The target was a non-specific serine/threonine protein kinase from Verrucomicrobiae.

Target sequence: MLHIVTPLIVSKESKSRSTVLWKDPHSPSWVADVFRLWKETARPYPTSDYTVFKNGSRSIVARWKSSDGPFIIKHYKTPGLRRRVRFAFSKSRCMQNWHMSELCHSLGLAVPKFIFVAEERWVGLPGRSLSIMEYIKGIPLHLWATSESRTATEIREVAVKLAKEIDRLSTAMITHGDCKASNIIVTGDHQPYFVDLDGAIQHRSRSAFRKAYFKDARRFRANWLQDDTGELFSNVFSDHPLHS

Starting nanobody, numbered sequentially along the chain: EVQLLESGGGLVQAGDSLRLSCAASGRTDDLFIMGWFRQAPGKEREFVAAIILLGGSTYYADSVKGRFTISRDNAKNTVYLQMNSLKPEDTAIYYCAARDDIANSNPRTPENYYYWGQGTQVTVSS

Here is the predicted structure of the unmutated complex.
């Protein structure tokens, strides 16, 4: 059972339209302004403090430079009709990502904390959605590890922390699903953070988990094919992920 | 709202040393990467060196490793490029560049830099 600590708020807009939302009780006051703009304009940030990192067919990912520092804002576009009907029986992509992130955080993983989630609904079917989460200030793992100033001792320190985080995921039969080095951000205190949990899955069978786990391991190793530093990360993934 | 001012360029002999400076002014509190690029006549702009201000991680082009050193003075938001054992092929306009975020943070790619200086000429005669 996925454990969700904070209940959702439902805001009725009309007979057929509502917004389901959650806000961190300690969130900054500007979150309300971003939410209002999102409701009014379909695009929440017509300012110079907004930098788009990714503009895909399903979502836009941007950095917002707020008065309290930078945040990541992810705007999920309205799904196609088939997906909208499917999401009537399961969580939408935005809600699934939020719940997965909360689960990973509760397991002690270093993941970005969410401060706000909102989803429009039309006659119960999900429409567009929005999430706001902390911006992890750090360096993508491959770039960090291949710096000329990087020592083997520093790399081993981070590799040990990554191995512990992968082990925590394994005890809950969770795989990241896209475990490339650019999805791992190393902070100034040498803490690796997993970002982009869009592909993360909690498996119900050991066989499905093992298959996905070794796929992640191969993906992670592929980042180092042109680089000897990969040997220092060789123990991040175990040969025996379910023997504990 | 960041302005970059290069200095220290000039004419030198092969084998000589030269130090370039890049002073950043304006809203510099959030700067994340500063780097150097160069462009010789008839050639594409190429990466020389970069430093990530958080933690001081450095990156160099293969053609300058062991000869050039990038460093910083955090108190003044100034980055230096110490160029030793200069060769005629190091002749170029040297541009300072900076950015204030981490997304697409490959320091070797000039399209990832938001702020650019005017450039300073370095000429190495044989």

All structures and binding effects described here were predicted by computation, and none was measured in a laboratory.

## S57Y+Y59R

In the binder's CDR2, Ser57 hydrogen-bonded to the target's Arg150, while Tyr59 lay against Leu143 and Ser147 and bonded to the Leu143 backbone. The S57Y+Y59R variant was predicted to stick far worse than the starting design, which remained the incumbent. No reliable pose emerged. Losing the small serine or the aromatic ring may have unseated the loop.

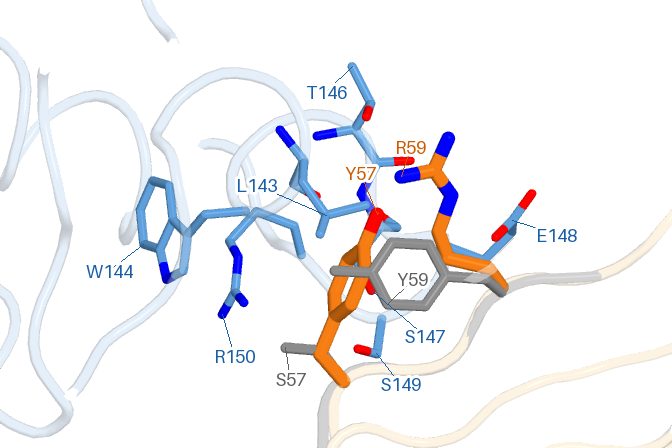
S57Y+Y59R overlaid on the earlier pose near the target's Leu143, Ser147 and Arg150, with old side chains gray, new ones orange and target residues blue. Only one of the repeated predictions is pictured each time, with dashes for its possible hydrogen bonds; some don't hold up in repeat predictions, and the text doesn't count them.

## A103S

CDR3 Ala103 rested on the target's Phe53. A103S outperformed the incumbent in the prediction and replaced it. Ser103 only grazed Pro140 and Leu143, but the binder's Asp30 and Thr58 gained hydrogen bonds to the target's Thr51 and Ser149, respectively. The benefit may have come from a shift in pose.

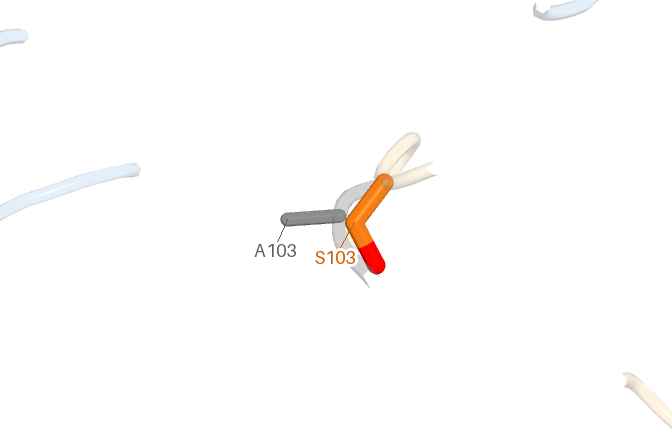
A103S, with the old binder overlaid on the new pose and no target residue close enough to draw.

## G56D+T58R+S103M

CDR2 Gly56 brushed the target's Ser149, Thr58 hydrogen-bonded along Ser147, Glu148 and Ser149, and Ser103 made little contact. G56D+T58R+S103M was flagged for a predicted affinity loss and dropped. Asp56 took over bonding to Ser149 from position 58, and Met103 reached Phe53. Binder contacts from Asp30 to Thr51 and Phe32 to Leu143 disappeared, suggesting that the larger side chains displaced CDR1.

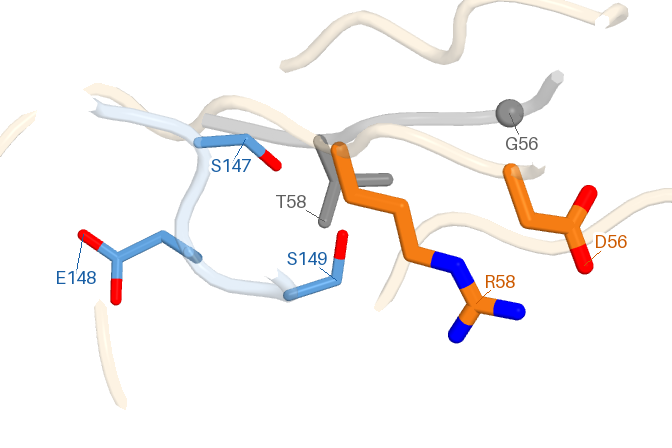
G56D and T58R beside the target's Ser147, Glu148 and Ser149.

## I102V+N104D

In CDR3, Ile102 skimmed the target's Tyr135 and Pro140. Asn104 touched Pro140, His142 and Ser182 and bonded to the Leu143 backbone. With I102V+N104D, the modelled hold tightened, and both mutations were kept. Val102 settled onto Pro140, while Asp104 retained only Pro140 and Ser182. The shorter valine may have fitted better, though its effect was not isolated.

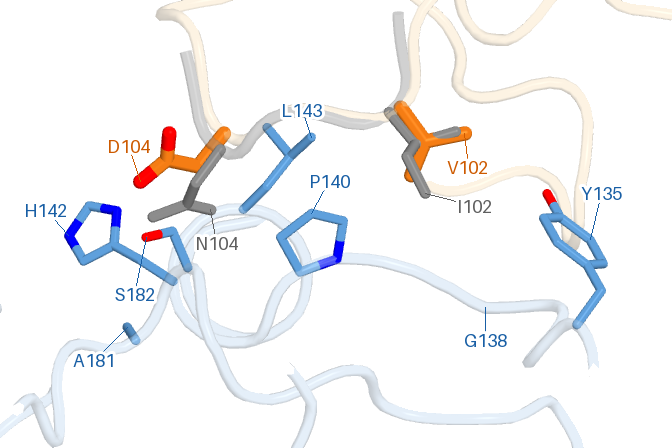
I102V and N104D near the target's Pro140, His142, Leu143 and Ser182.

## G56T+S103V

The binder's Gly56 and Ser103 lay at the fringe of the interface, near the target's Ser149 and Pro140, respectively. The G56T+S103V variant was computed to perform far worse than the incumbent and was discarded. Thr56 gained a backbone bond to Ser149, Thr58 lost a bond there, and Val103 remained peripheral. These contacts hardly explained the drop, but branched side chains may have strained the loops.

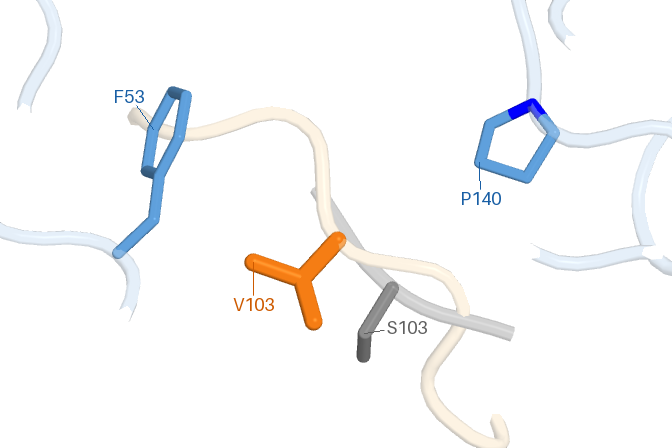
S103V near the target's Phe53 and Pro140.

## D29Y+D104R

CDR1 Asp29 formed a salt bridge with the target's Lys65, and CDR3 Asp104 sat against Pro140 and Ser182. The binder bearing D29Y+D104R was expected to stick far worse than the incumbent, which stayed. Its pose was uncertain. Removing two acids and adding a base probably suited this lysine- and arginine-bearing surface poorly.

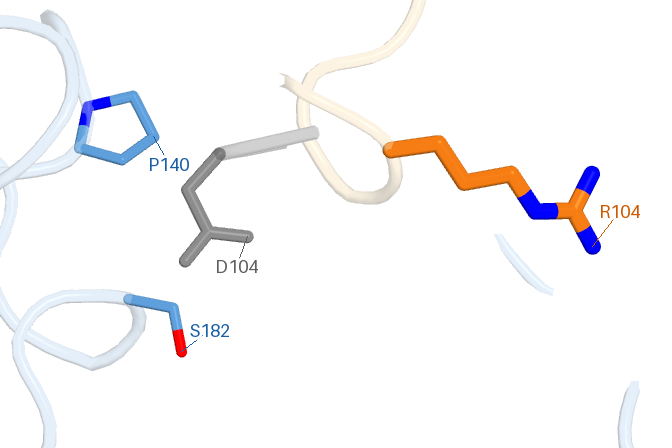
D104R overlaid on the earlier pose beside the target's Pro140 and Ser182.

## F32L+T58S+R99N

CDR1 Phe32 covered the target's Ile139 and Leu143, Thr58 bonded along Ser147 to Ser149, and CDR3 Arg99 scarcely reached Leu143. F32L+T58S+R99N fell far short of the incumbent in the prediction and was dropped. The binder could not be placed reliably. Leucine may have covered the hydrophobic patch less well, but any of the mutations could have contributed.

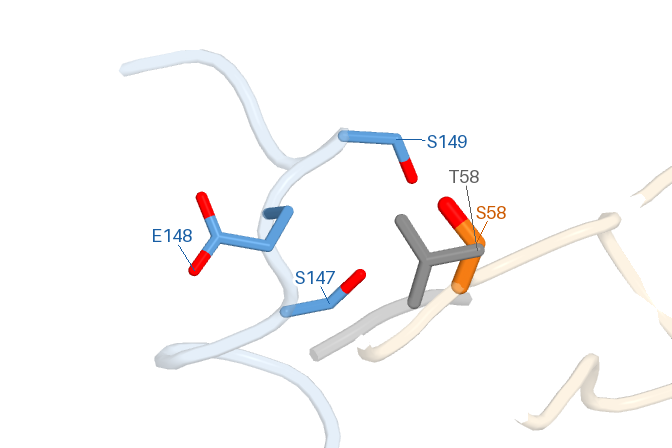
T58S beside the target's Ser147, Glu148 and Ser149.

## I52E+T58N

CDR2 Ile52 pressed on the target's Ile139 and Leu143, and Thr58 paired backbone to backbone with Glu148. I52E+T58N drew a flag for a large predicted affinity loss and was not kept. There was no dependable pose. Burying a carboxylate against hydrophobic side chains is costly, making I52E a plausible cause.

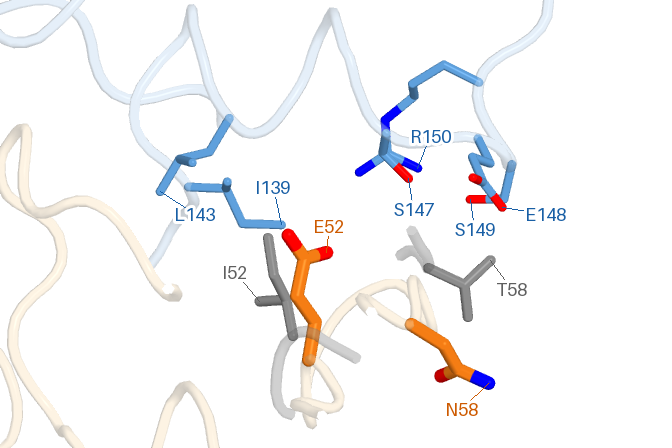
I52E and T58N near the target's Ile139, Leu143 and Glu148.

## L54S+V102Y

CDR2 Leu54 lay over the target's Lys137 and Gly138, and CDR3 Val102 over Pro140. With L54S+V102Y, the predicted hold loosened sharply, so the incumbent stood. Ser54 made only glancing contact, and Tyr102 left Pro140 for Phe53 and Tyr135. The new aromatic contacts apparently could not compensate for the lost packing.

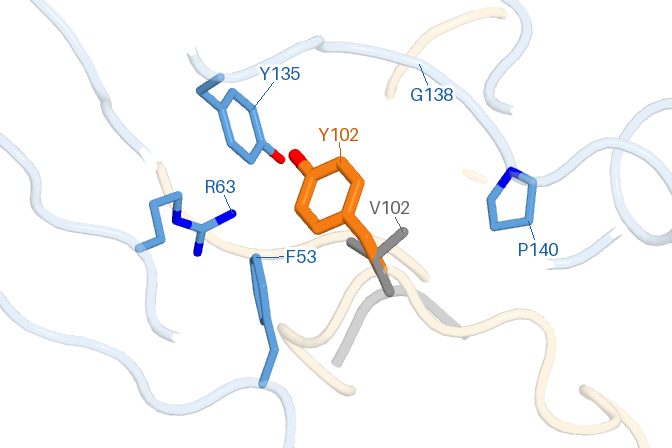
V102Y among the target's Phe53, Tyr135 and Pro140.

## F32Y+S103G

The binder's Phe32 packed against the target's Ile139 and Leu143, while Ser103 lightly touched Pro140 and Leu143. The F32Y+S103G variant performed far worse than the incumbent in the modelling and was set aside. No trustworthy pose was found. The added hydroxyl may have suited the nonpolar patch poorly, or glycine may have made CDR3 too flexible.

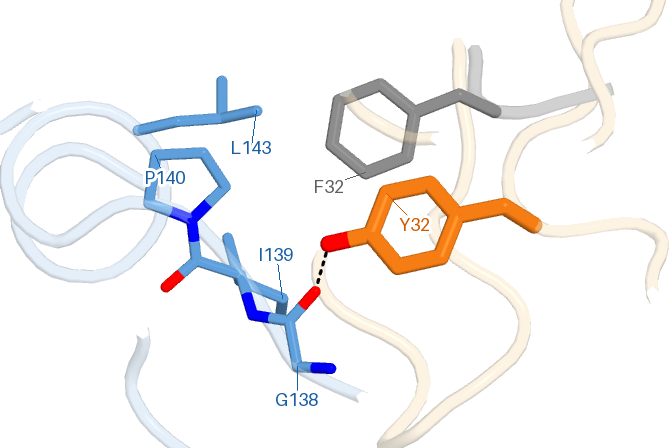
F32Y near the target's Ile139, Pro140 and Leu143.

## D100E+D101M

In the incumbent, CDR3 Asp100 and Asp101 had no steady contact with the target. The binder bearing D100E+D101M was predicted to stick better and became the incumbent. Glu100 reached the target's Thr51 and Met101 packed on Pro140, so longer side chains probably helped span the gap. CDR1 also rearranged: Asp30 traded salt bridges with Arg63 and Lys65 for one with Lys137, and Phe32 left Ile139.

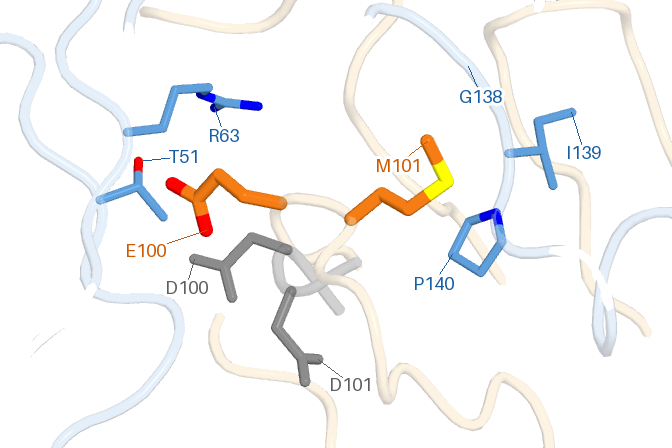
D100E and D101M near the target's Thr51, Arg63 and Pro140.

## L31D+S103A

CDR1 Leu31 lay against the target's Arg63, Tyr135 and Lys137, and Ser103 grazed Pro140, His142 and Ser182. L31D+S103A underperformed the incumbent in the prediction and was dropped. Asp31 formed a salt bridge with Arg63 but left Tyr135 and Lys137, and the binder's Ser105 lost its backbone bond to His142. Since serine had beaten alanine at 103 earlier, the reversion was a plausible cause.

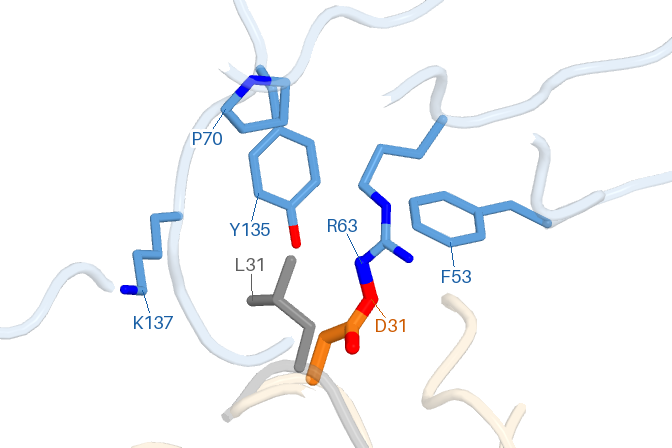
L31D near the target's Arg63, Tyr135 and Lys137.

## G56S+V102L+S105T

The binder's Gly56 brushed the target's Ser149, Val102 now rested on Phe53, and the Ser105 backbone bonded to His142. G56S+V102L+S105T was flagged for a predicted affinity loss, leaving the incumbent in place. Ser56 and Leu102 kept the same partners, but Thr105 only skimmed Leu143. Losing the His142 bond may have mattered.

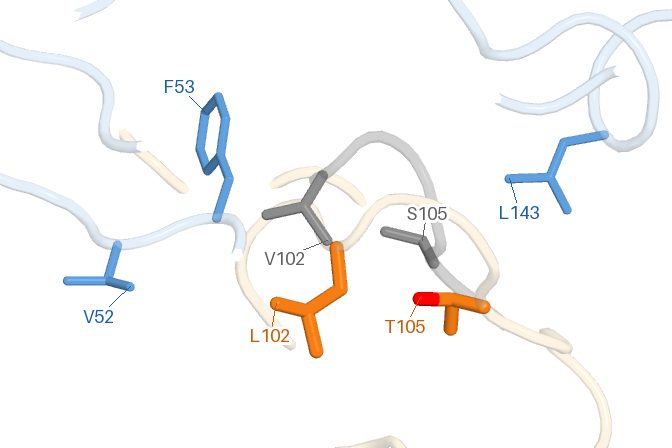
V102L and S105T near the target's Phe53 and Leu143.

## L31D+G55D+R99Y

The binder's Leu31 touched the target's Arg63, Tyr135 and Lys137, while CDR2 Gly55 and CDR3 Arg99 had no stable partners. With L31D+G55D+R99Y, the computed hold tightened, and all three were carried forward. Asp31 bridged to Arg63 and Lys65, and Asp55 bridged to Arg150 while touching Ile139. Tyr99 stayed unengaged. A more negative binder probably matched these basic residues better.

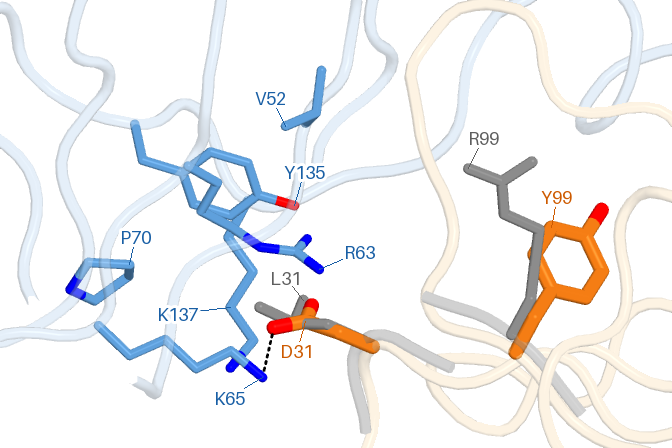
L31D and R99Y near the target's Arg63, Lys65 and Tyr135.

## D31A

CDR1 Asp31 formed salt bridges with the target's Arg63 and Lys65. The D31A variant was predicted to perform on par with the incumbent, which was retained. Ala31 hardly reached Arg63, and the binder's Met101 lost its backbone bond to that residue. Asp31's bridges therefore seemed dispensable, pointing to G55D or R99Y as the source of the preceding gain.

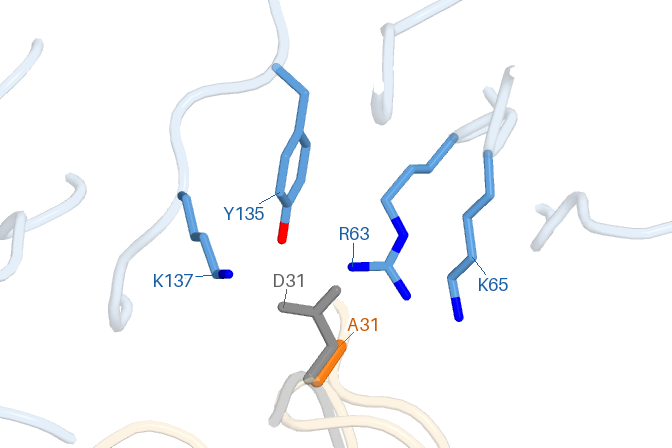
D31A near the target's Arg63 and Lys65.

## D29N+E100N

The binder's Asp29 bridged to the target's Lys65, while Glu100 bridged to Arg63 and Lys65 and hydrogen-bonded to Thr51. The D29N+E100N binder was expected to stick worse than the incumbent and was discarded. Asn29 made only faint contact, and Asn100 merely packed on Thr51. Although the binder's Asp104 gained a bridge to Lys180, neutralizing both acids probably cost too much attraction.

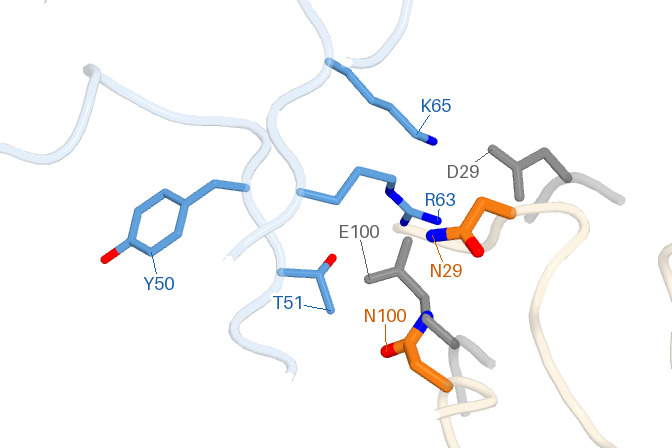
D29N and E100N near the target's Thr51, Arg63 and Lys65.

## L54I+Y59R

CDR2 Leu54 spanned the target's Lys137, Gly138 and Ile139, and Tyr59 lay against Leu143 and Ser147. L54I+Y59R ranked far below the incumbent in the prediction and was not kept. Ile54 lost Lys137, and Arg59 kept its bond to the Leu143 backbone but lost Ser147. Hydrogen bonds to Arg150, Arg63 and His142 also vanished, suggesting that altered CDR2 packing disturbed the wider interface.

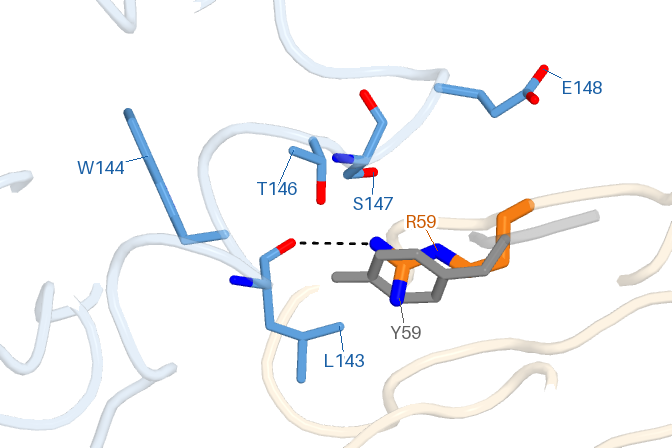
Y59R near the target's Leu143, Ser147 and Glu148.

## What the predictions favor

The best design carried L31D+G55D+R99Y+D100E+D101M+I102V+A103S+N104D. It was predicted to bind far better than the start, with a confidently modelled interface.

Final sequence: EVQLLESGGGLVQAGDSLRLSCAASGRTDDDFIMGWFRQAPGKEREFVAAIILLDGSTYYADSVKGRFTISRDNAKNTVYLQMNSLKPEDTAIYYCAAYEMVSDSNPRTPENYYYWGQGTQVTVSS

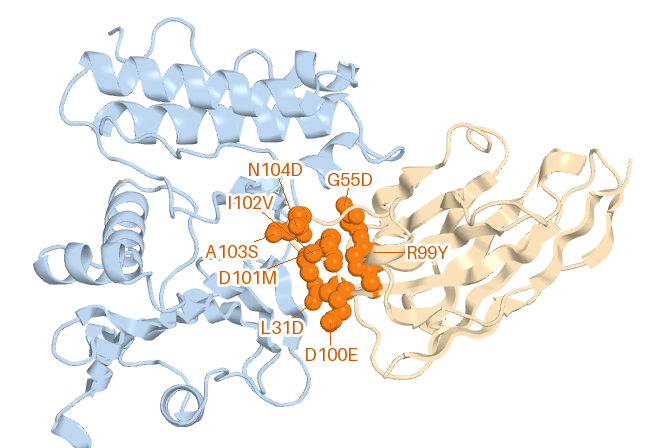
The final complex, with the target pale blue, the binder pale orange and side chains differing from the start as orange spheres.

The predictions favored nonpolar cover for the target's Ile139, Pro140 and Leu143, supplied by the binder's Ile52, Leu54, Tyr59, Met101 and Pro107, with Val102 on the target's Phe53. Beside this patch, the binder's Thr58 paired with the Glu148 backbone, its Lys65 bridged to Glu148, and Ser57 and Ser105 hydrogen-bonded to Arg150 and His142, respectively.

They also favored acids facing the target's basic residues: Asp29 at Lys65, Glu100 at Arg63 and Lys65, Asp30 at Lys137 and Asp55 at Arg150. An acid at binder position 31 appeared optional, while serine was preferred at 103.

Changes to avoid included polar residues at binder positions 52 and 54, arginine at 59, neutralizing Asp29 and Glu100 together, and replacing Phe32, Gly56 or Thr58. These were all tested in combination, so individual blame remained uncertain.